One lysine dominated this site. It sat in a loop just beyond the end of a target helix, and side chains from both antibody chains crowded around it. A lysine offers two things at once: a positive charge at its tip, which suits acids, and a long carbon chain, which suits flat or greasy side chains. The target was a POTRA domain-containing protein from Phenylobacterium sp., and the binder was an antibody Fv, a paired heavy and light variable domain. Every structure here was modelled, and whether a replacement strengthened, weakened or preserved binding was likewise judged by computation, not measured.

Target sequence: MRRRLLITALAMLLAAGPAQAAGAPKKAEDKAASAHVDIAPVALPVVVKGQIVNYIFVGVRLNLSPMANVQKLREQEPFFRDALVRAAHRQPFTKADDYLVIDEARLKAVMLKEGVRIGGKDVQSVAVLSQTPKRRTGVPKPPTS

Starting binder, heavy chain then light chain: VH: EVKLEESGGGLVQPGGSMKLSCAASGFTVEKHWMDWVRQSPEKGLEWVAEIWPKELDDAIHYAESVKGRFTVSRDDSKSSVYLQMNSLRAEDTGIYYCSGNLLQYWGQGTLVTVSA VL: QVVLTQSPGIMSASPGEKVTITCSASSSVDDMYWFQQKPGTSPKLWIYSTSNLASGVPARFRGSGSGTSYSLTISRMEAEDAATYYCQQDDLDYITFGGGTKLEIK

Predicted structure:
């Protein structure tokens, strides 16, 4: 639903001068350099022959337009997280030839579509920050948090 | 520096066809939303069509007034977006703008006149 | 699709006057965008995400609103502010503009 135009992002960077870290607070660098929403790490299922045999904890970042309303989009994190989990249960993201590894390209593509559907066109790209199998060879243990 | 330049406008009779081009430089057209917006004295600014980034399967949407008559396409190798307009009507007359990245960048427009 | 109704269609203001232009949406929208256009030129993004000024826009401009009611305010009219202003919304698969407000200097 939301739109953000990038003309002002370029011009705002010019208006701020050569000023990465030039007297700006460290929190201002987060706004100027990497507007993003991080999805809290979630356990995604590994399914073999219709059975969940493991989980992989995945950290995901939604990169935003520099002109995005970052605070508003960060409030939507539970909806982004729910969409990721639901998508993983519909079709697991593990690679066909390695059940311990997430197919990052496919996860990014699916989650970009979900990110735009939920957060609007200010969601520009998706990054996988981490992936950690819960167990390398078996039934997963409960998440620690 | 982002630059958009429209071309292909002119005079056409009702029922005729015309193809507009938008040449872009300074950004990657396949990674951004690209739009056609037209303007007439009677209606002001009117959105016409949008093509979505390639990563979102090149989704294409049209204003109801042009659906079925206009077709948007993109040629990434030429950094260009096109608007094929068929079955043109007098009410399609106006200045046609190419706009990039969620209406952030605008060309100077190309005039389309549909008149007998 | 969301219909945007701007008011007034035309108005005049003297230098130094406060100006308010309104944009009413037929259904709730998440954000509003505003464009300024002068004769013979392309529209320019003026206000994005309801209340943020685009680069180079004077601080006398303000955007506000939520739901179905949005406004653009100029605290003190200047001659260079004479232009047509359009509100715009994006409902993902459908973009609409308001009918425009022509602001003239007295």
């Amino acid at each position: 639903m939301r739109r953000r135009l990038l003309i002002t992002a370029l011009a705002m960077l010019l208006a701020a001068g050569p000023a990465q870290a030039a007297g700006a607070p460290k929190k201002a660098e987060d706004k100027a350099a990497s507007a993003h929403v991080d999805i809290a790490p979630v356990a995604l299922p590994v399914v073999v022959k219709g059975q969940i045999v493991n989980y992989i904890f995945v950290g995901v970042r939604l990169n935003l337009s520099p002109m995005a309303n970052v605070q508003k989009l960060r409030e939507q994190e539970p909806f982004f997280r729910d969409a990721l989990v639901r998508a993983a249960h519909r079709q697991p993201f593990t690679k066909a030839d390695d059940y311990l590894v997430i197919d990052e390209a496919r996860l990014k593509a699916v989650m970009l579509k979900e990110g735009v559907r939920i957060g609007g066109k200010d969601v520009q790209s998706v990054a996988v920050l981490s992936q950690t199998p819960k167990r390398r060879t078996g039934v997963p243990k409960p998440p620690t948090s | 520096e982002v630059k958009l330049e429209e071309s292909g406008g002119g005079l056409v009779q009702p029922g005729g066809s015309m193809k507009l081009s938008c040449a872009a430089s300074g950004f990657t057209v396949e990674k951004h939303w690209m739009d056609w917006v037209r303007q007439s004295p009677e209606k002001g600014l009117e959105w016409v069509a949008e093509i979505w980034p390639k990563e979102l399967d090149d989704a294409i949407h049209y204003a109801e007034s042009v659906k079925g008559r206009f077709t948007v396409s993109r040629d990434d190798s030429k950094s260009s977006v096109y608007l094929q307009m068929n079955s043109l009507r007098a009410e399609d007359t106006g200045i046609y703008y190419c706009s990039g990245n969620l209406l952030q960048y605008w060309g100077q427009g190309t005039l389309v006149t549909v008149s007998a | 699709q969301v219909v945007l109704t701007q008011s007034p269609g035309i108005m005049s203001a003297s230098p130094g006057e406060k100006v308010t232009i309104t944009c009413s949406a037929s259904s709730s929208v998440d954000d509003m965008y505003w464009f300024q256009q002068k004769p013979g030129t392309s529209p320019k993004l003026w206000i994005y995400s309801t209340s943020n000024l685009a680069s180079g826009v004077p601080a006398r401009f303000r955007g506000s609103g939520s739901g179905t009611s949005y406004s653009l305010t100029i605290s003190r009219m200047e001659a260079e502010d004479a232009a047509t202003y359009y509100c715009q919304q994006d409902d993902l698969d459908y973009i609409t503009f308001g009918g425009g407000t022509k602001l003239e200097i007295k």

Residues were numbered sequentially along each chain. The central lysine was target Lys121. In the starting model, heavy Glu50 formed a salt bridge with it, as did light Asp90, while heavy Trp33, Trp52 and Leu102 and light Leu92 lay against it. Around this center, heavy Leu56 covered target Leu112 and Lys113, heavy Asp57 paired with Lys113, light Asp31 paired with Lys72, and light Tyr48 rested on Met67. This was the first baseline.

The first mutant carried heavy p.Glu55Ala/light p.Asp30Ser. The binder with this pair was a stronger predicted hit than the baseline, and it became the new baseline. Heavy residue 55, in CDR-H2, only grazed target Leu112 before and after. Light residue 30, in CDR-L1, had formed a salt bridge with target Arg2 and touched Met1; serine gave up both but kept a backbone hydrogen bond to Lys72. The pose shifted, and heavy Leu56 now also reached Val116. That added nonpolar contact may have helped, but the pair was never separated, so neither replacement can take the credit.

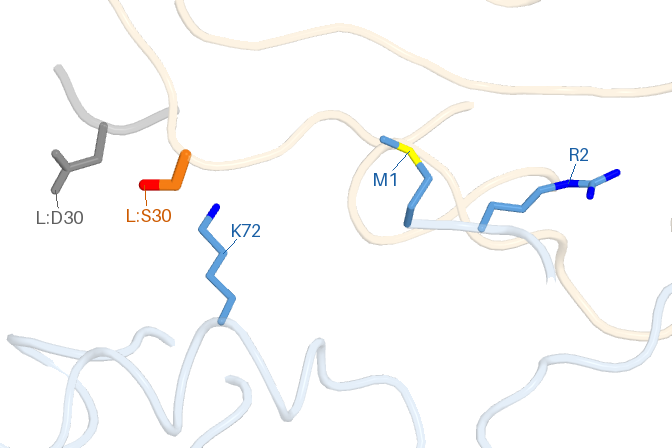
Close-up of light p.Asp30Ser near target Met1, Arg2 and Lys72, with the old side chain in gray, the new one in orange and the target's residues in blue. The close-ups each come from a single predicted structure, whose polar contacts are dashed; the discussion ignores those that don't recur across predictions.

Next came heavy p.Glu50Arg/light p.Leu92Ile. This variant was predicted to lose a great deal of affinity, and the baseline stayed. Heavy Glu50, in CDR-H2, had held target Lys121 by a salt bridge; light Leu92, in CDR-L3, had packed against Gly120 and Lys121 and made a backbone hydrogen bond to the lysine. With the replacements, the model found no placement it could trust. Arginine would have set one positive charge against another, a plausible cause, though the isoleucine may have contributed.

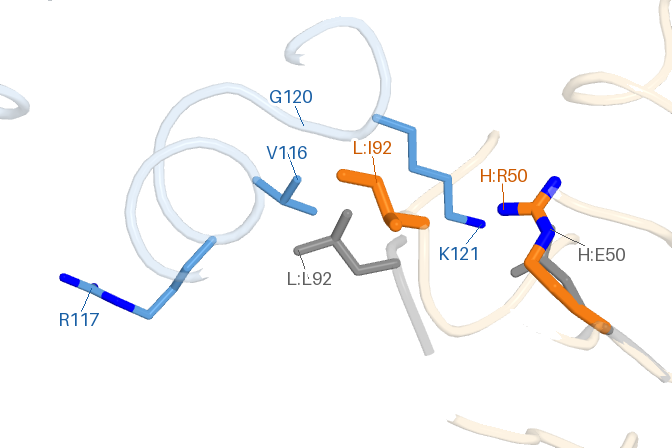
Close-up of light p.Leu92Ile and heavy p.Glu50Arg near target Val116, Arg117, Gly120 and Lys121, with the variant laid onto the earlier design's pose.

The following mutant combined heavy p.Leu102Asp/light p.Leu53Tyr. Its effect on target engagement was predicted to be a large reduction relative to the baseline, which was kept. Heavy Leu102, in CDR-H3, had lain against target Lys121, whereas light Leu53, in CDR-L2, had no lasting contact with the target. No reliable pose emerged for the pair. An aspartate might look welcome beside a lysine, but it is smaller and far more polar than leucine, so the greasy contact was probably lost.

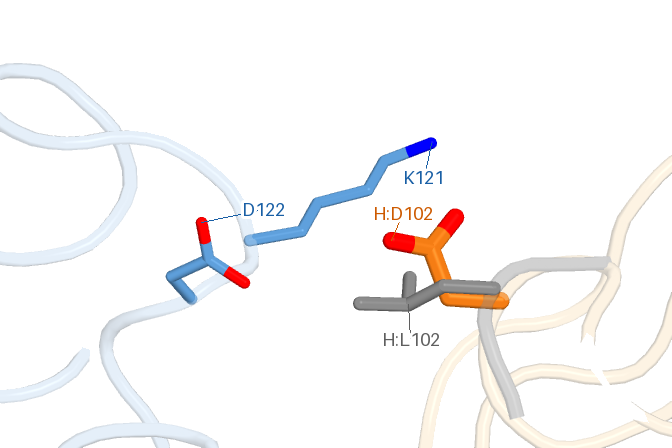
Close-up of heavy p.Leu102Asp near target Lys121 and Asp122, with the variant laid onto the earlier design's pose.

Heavy p.Leu56Val/light p.Tyr48Glu was tried next. The binder with these replacements was a much weaker predicted hit than the baseline, which did not change. Heavy Leu56, in CDR-H2, had covered target Leu112, Lys113 and Val116; light Tyr48, a framework residue, had rested on Met67. The new contacts could not be modelled with confidence. Valine is shorter than leucine, and glutamate puts a charge where an aromatic ring had met a nonpolar methionine, so either replacement could have done harm.

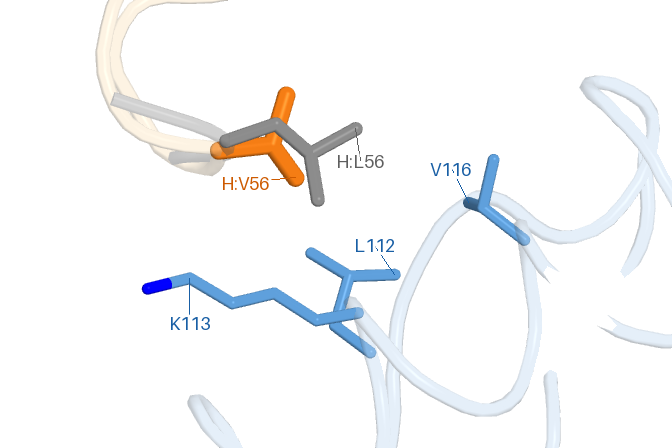
Close-up of heavy p.Leu56Val near target Leu112, Lys113 and Val116, with the variant laid onto the earlier design's pose.

The same heavy position returned in heavy p.Leu56Ala/light p.Ser51Ala. This variant was predicted to lose affinity heavily, leaving the baseline in place. The leucine had the same three target neighbors as before, while light Ser51, in CDR-L2, had no steady contact to lose. Again the model could not settle the complex. Alanine keeps the nonpolar character but little of the bulk, which suggests that size mattered here.

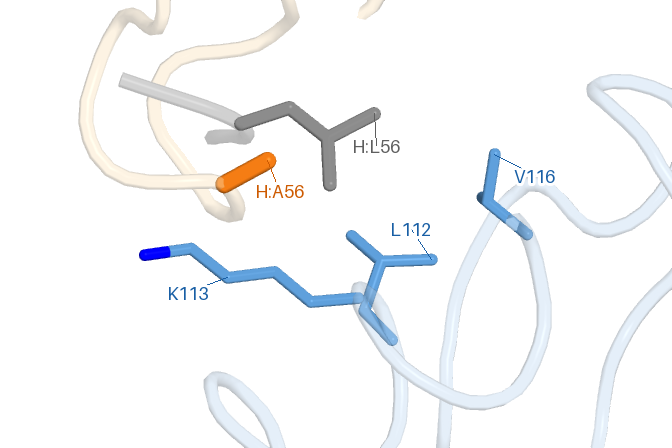
Close-up of heavy p.Leu56Ala near target Leu112, Lys113 and Val116.

Heavy p.Trp33Tyr was made alone. Its effect on target engagement was predicted to be an improvement relative to the baseline, and the tyrosine was carried forward. Heavy Trp33, in CDR-H1, had packed on target Val116 and Lys121. Tyrosine kept the lysine contact and dropped the valine one as the pose shifted. With no second replacement, the gain belonged to this one. The contacts alone do not explain it, although a smaller aromatic ring may simply have fitted better.

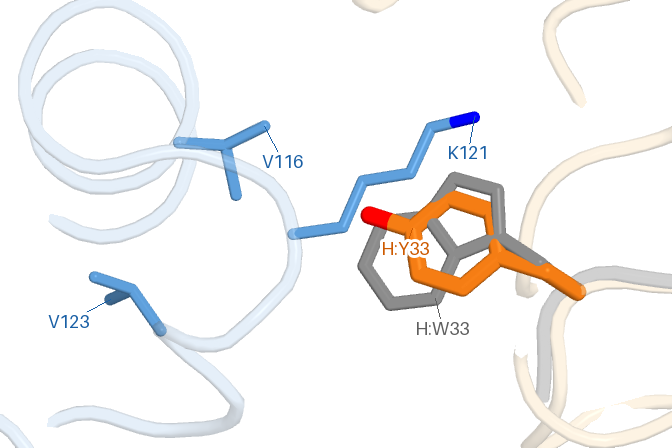
Close-up of heavy p.Trp33Tyr near target Val116, Lys121 and Val123.

Attention then moved to heavy p.Trp52His/light p.Ile95Thr. The binder with this pair was a far weaker predicted hit than the baseline, so neither replacement was kept. Heavy Trp52, in CDR-H2, had spread over target Val116 and Lys121; histidine left only a glancing contact with the lysine. Light residue 95, in CDR-L3, was marginal before and after. The shifted pose also cost light Leu92 its backbone hydrogen bond to Lys121. Histidine's smaller, more polar ring probably could not replace tryptophan's broad surface.

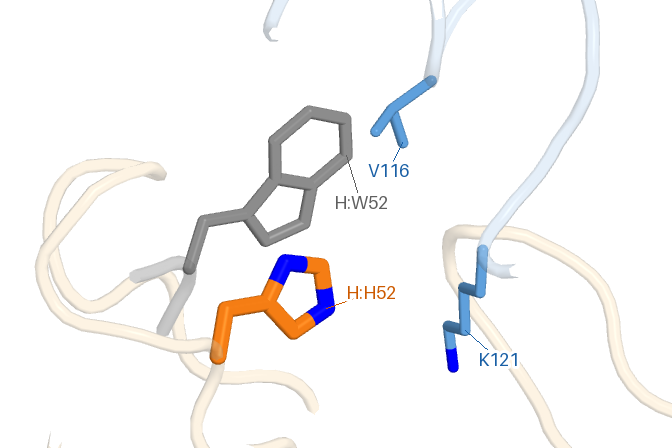
Close-up of heavy p.Trp52His near target Val116 and Lys121.

Heavy p.Glu50Gln/heavy p.Leu56Phe placed both replacements in CDR-H2. This variant was predicted to lose affinity, though less drastically than the previous one, and the baseline stood. Glutamine swapped the salt bridge with target Lys121 for a hydrogen bond. Phenylalanine still touched Leu112, Lys113 and Val116, but the overall pose was different. Losing the negative charge opposite a lysine is a reasonable explanation, though the larger side chain at 56 cannot be excluded.

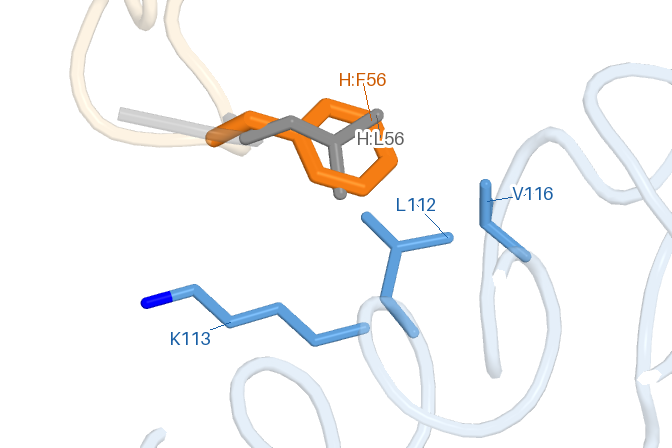
Close-up of heavy p.Leu56Phe near target Leu112, Lys113 and Val116.

The next mutant joined heavy p.Trp52Gln/heavy p.Leu102Ala. Its effect on target engagement was predicted to be a severe reduction relative to the baseline, which remained. Trp52 had packed on target Val116 and Lys121, and Leu102 had packed on Lys121 too. No trustworthy pose was found. Both replacements removed nonpolar surface from around the same lysine, which may be why the interface failed, but their shares cannot be told apart.

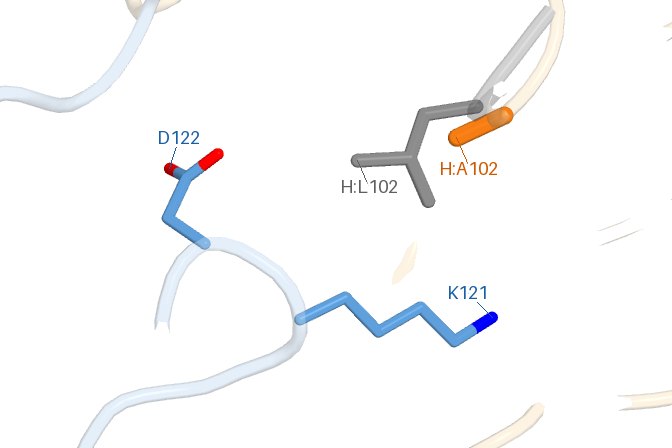
Close-up of heavy p.Leu102Ala near target Lys121 and Asp122, with the variant laid onto the earlier design's pose.

Heavy p.Leu102Phe tested that CDR-H3 position by itself. The binder with this replacement was a much weaker predicted hit than the baseline, which was retained. Leucine had rested on target Lys121; with phenylalanine, the model gave no dependable arrangement. Here the loss could be assigned to a single replacement. Phenylalanine is nonpolar as well, so its extra bulk is the likelier problem.

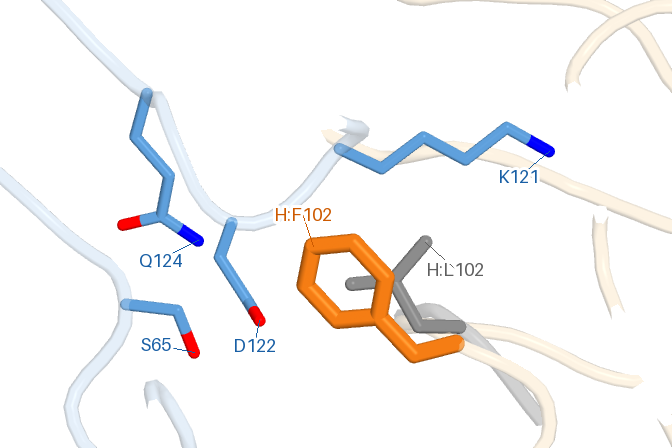
Close-up of heavy p.Leu102Phe near target Ser65, Lys121, Asp122 and Gln124.

Then came heavy p.Asp57Asn/light p.Leu92Tyr. This variant was predicted to lose affinity by a wide margin, and the baseline was unchanged. Heavy Asp57, in CDR-H2, had formed a salt bridge with target Lys113. Light Leu92 had packed on Gly120 and Lys121, with a backbone hydrogen bond to the lysine. Neither new side chain could be placed reliably. Asparagine has no charge to offer Lys113, and tyrosine is bulkier than leucine; either could have contributed.

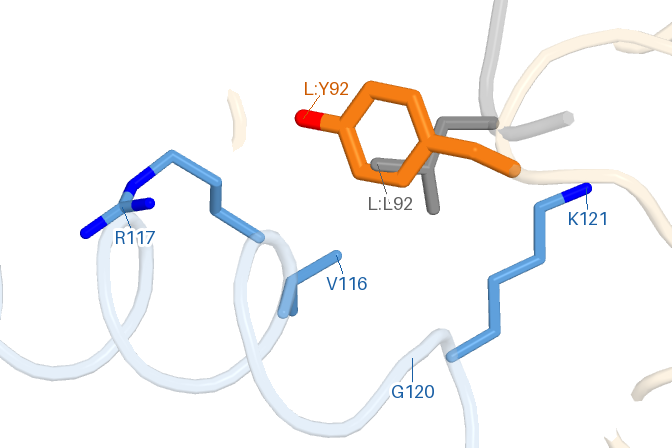
Close-up of light p.Leu92Tyr near target Val116, Arg117, Gly120 and Lys121.

Light p.Asp90Tyr/light p.Asp91Asn changed two neighbors in CDR-L3. Its effect on target engagement was predicted to be an improvement relative to the baseline, and both replacements were carried forward. Asp90 had packed on target Lys121 and formed a salt bridge with it; Tyr90 still packed there but hydrogen-bonded to Asp122 instead. Residue 91, previously without steady contact, gained a backbone hydrogen bond to Lys121. As the pose shifted, heavy Asn101 bonded to Gln124, light Asp31 to Asn69, and light Ser49 to the backbone of Asn69, while light Leu92 let go of Lys121. Tyrosine can bond with an aspartate that another acid would tend to repel, which may have helped, but the two replacements were not separated.

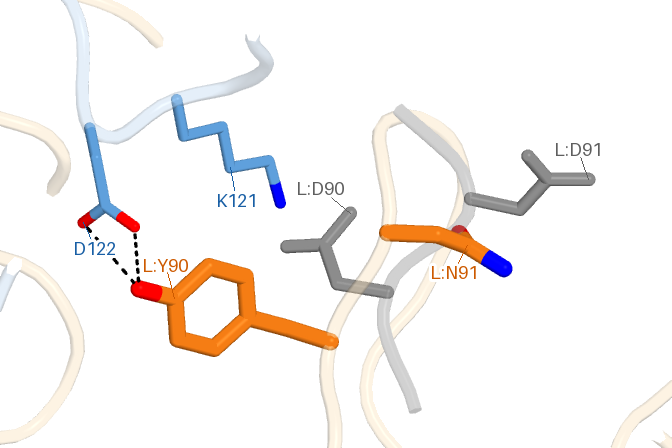
Close-up of light p.Asp90Tyr and light p.Asp91Asn near target Lys121 and Asp122.

Light p.Tyr33Ile/light p.Leu92Phe followed. The binder with this pair was a weaker predicted hit than the baseline, which was kept. Light Tyr33, in CDR-L1, had just grazed target Met67 and Asp122; isoleucine packed on Met67. Leu92 had packed on Gly120, and phenylalanine added Val116 and a backbone hydrogen bond to Lys121. On contacts alone this looked like a gain, so they do not explain the result.

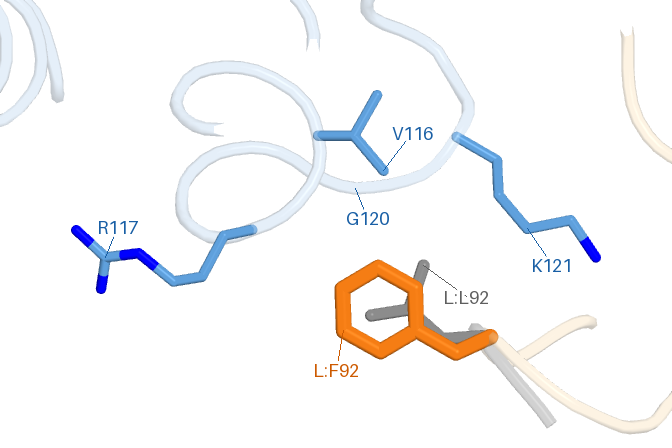
Close-up of light p.Leu92Phe near target Val116, Arg117, Gly120 and Lys121, with the old binder laid onto the new pose.

Heavy p.Glu50Trp/light p.Leu92Gln revisited two familiar positions. This variant was predicted to lose affinity sharply, and the baseline held. Glu50 had kept its salt bridge with target Lys121, and Leu92 its packing on Gly120. The model reached no confident arrangement. Tryptophan cannot supply the missing negative charge, and glutamine is more polar than leucine, so both are possible causes.

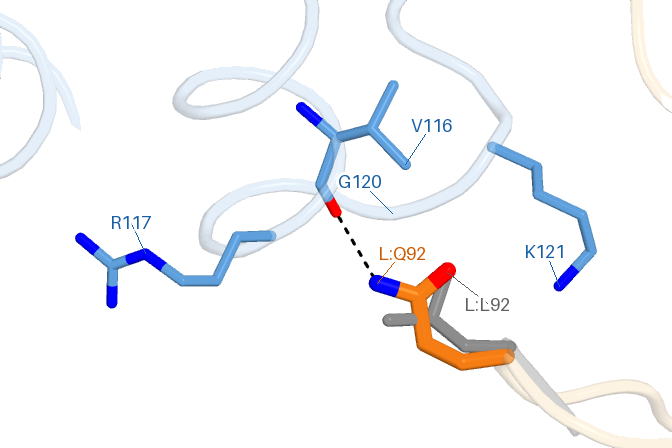
Close-up of light p.Leu92Gln near target Val116, Arg117, Gly120 and Lys121.

The overall best was therefore the baseline set by the light-chain 90/91 pair. It combined heavy p.Trp33Tyr/heavy p.Glu55Ala with light p.Asp30Ser/light p.Asp90Tyr/light p.Asp91Asn, and it was predicted to be a far stronger binder than the starting design.

Best design, heavy chain then light chain: VH: EVKLEESGGGLVQPGGSMKLSCAASGFTVEKHYMDWVRQSPEKGLEWVAEIWPKALDDAIHYAESVKGRFTVSRDDSKSSVYLQMNSLRAEDTGIYYCSGNLLQYWGQGTLVTVSA VL: QVVLTQSPGIMSASPGEKVTITCSASSSVSDMYWFQQKPGTSPKLWIYSTSNLASGVPARFRGSGSGTSYSLTISRMEAEDAATYYCQQYNLDYITFGGGTKLEIK

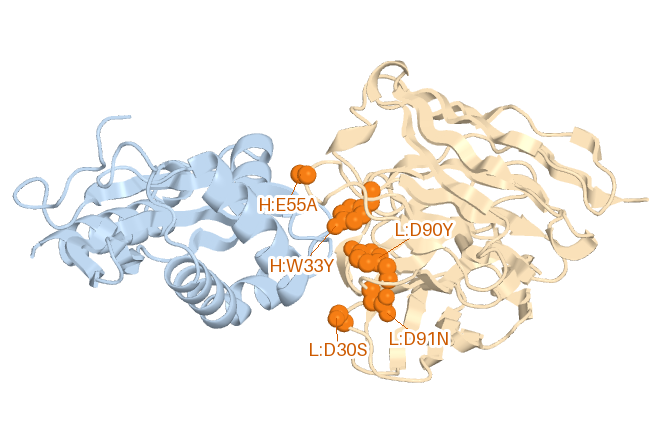
The whole final complex, with the target in pale blue, the binder in pale orange and the side chains that differ from the start as orange spheres.

The predictions favored a binder built around target Lys121, with an acid facing its charge and nonpolar or aromatic side chains along its length. Heavy position 50 suited glutamate: arginine, glutamine and tryptophan all went with predicted losses, though each had a companion. Heavy 102 favored leucine, with phenylalanine alone giving the clearest evidence against extra bulk. Heavy 33 favored tyrosine over tryptophan, also shown in isolation. Heavy 52 appeared to need tryptophan's broad surface, since histidine and glutamine both appeared in failing pairs.

Toward Leu112, Lys113 and Val116, heavy 56 favored leucine over valine, alanine or phenylalanine, and heavy 57 seemed to want an acid for Lys113; those lessons also rest on paired replacements. On the light chain, position 92 favored leucine over every alternative tried, again never in isolation. Tyrosine at 90 with asparagine at 91 worked as a pair, linking Asp122 and Lys121. Asp31 served Lys72 and Asn69, while Tyr48 covered Met67. What the predictions advised against was positive charge facing Lys121, trimmed or polar substitutes in the nonpolar contacts, and the assumption that more contact always means a better binder.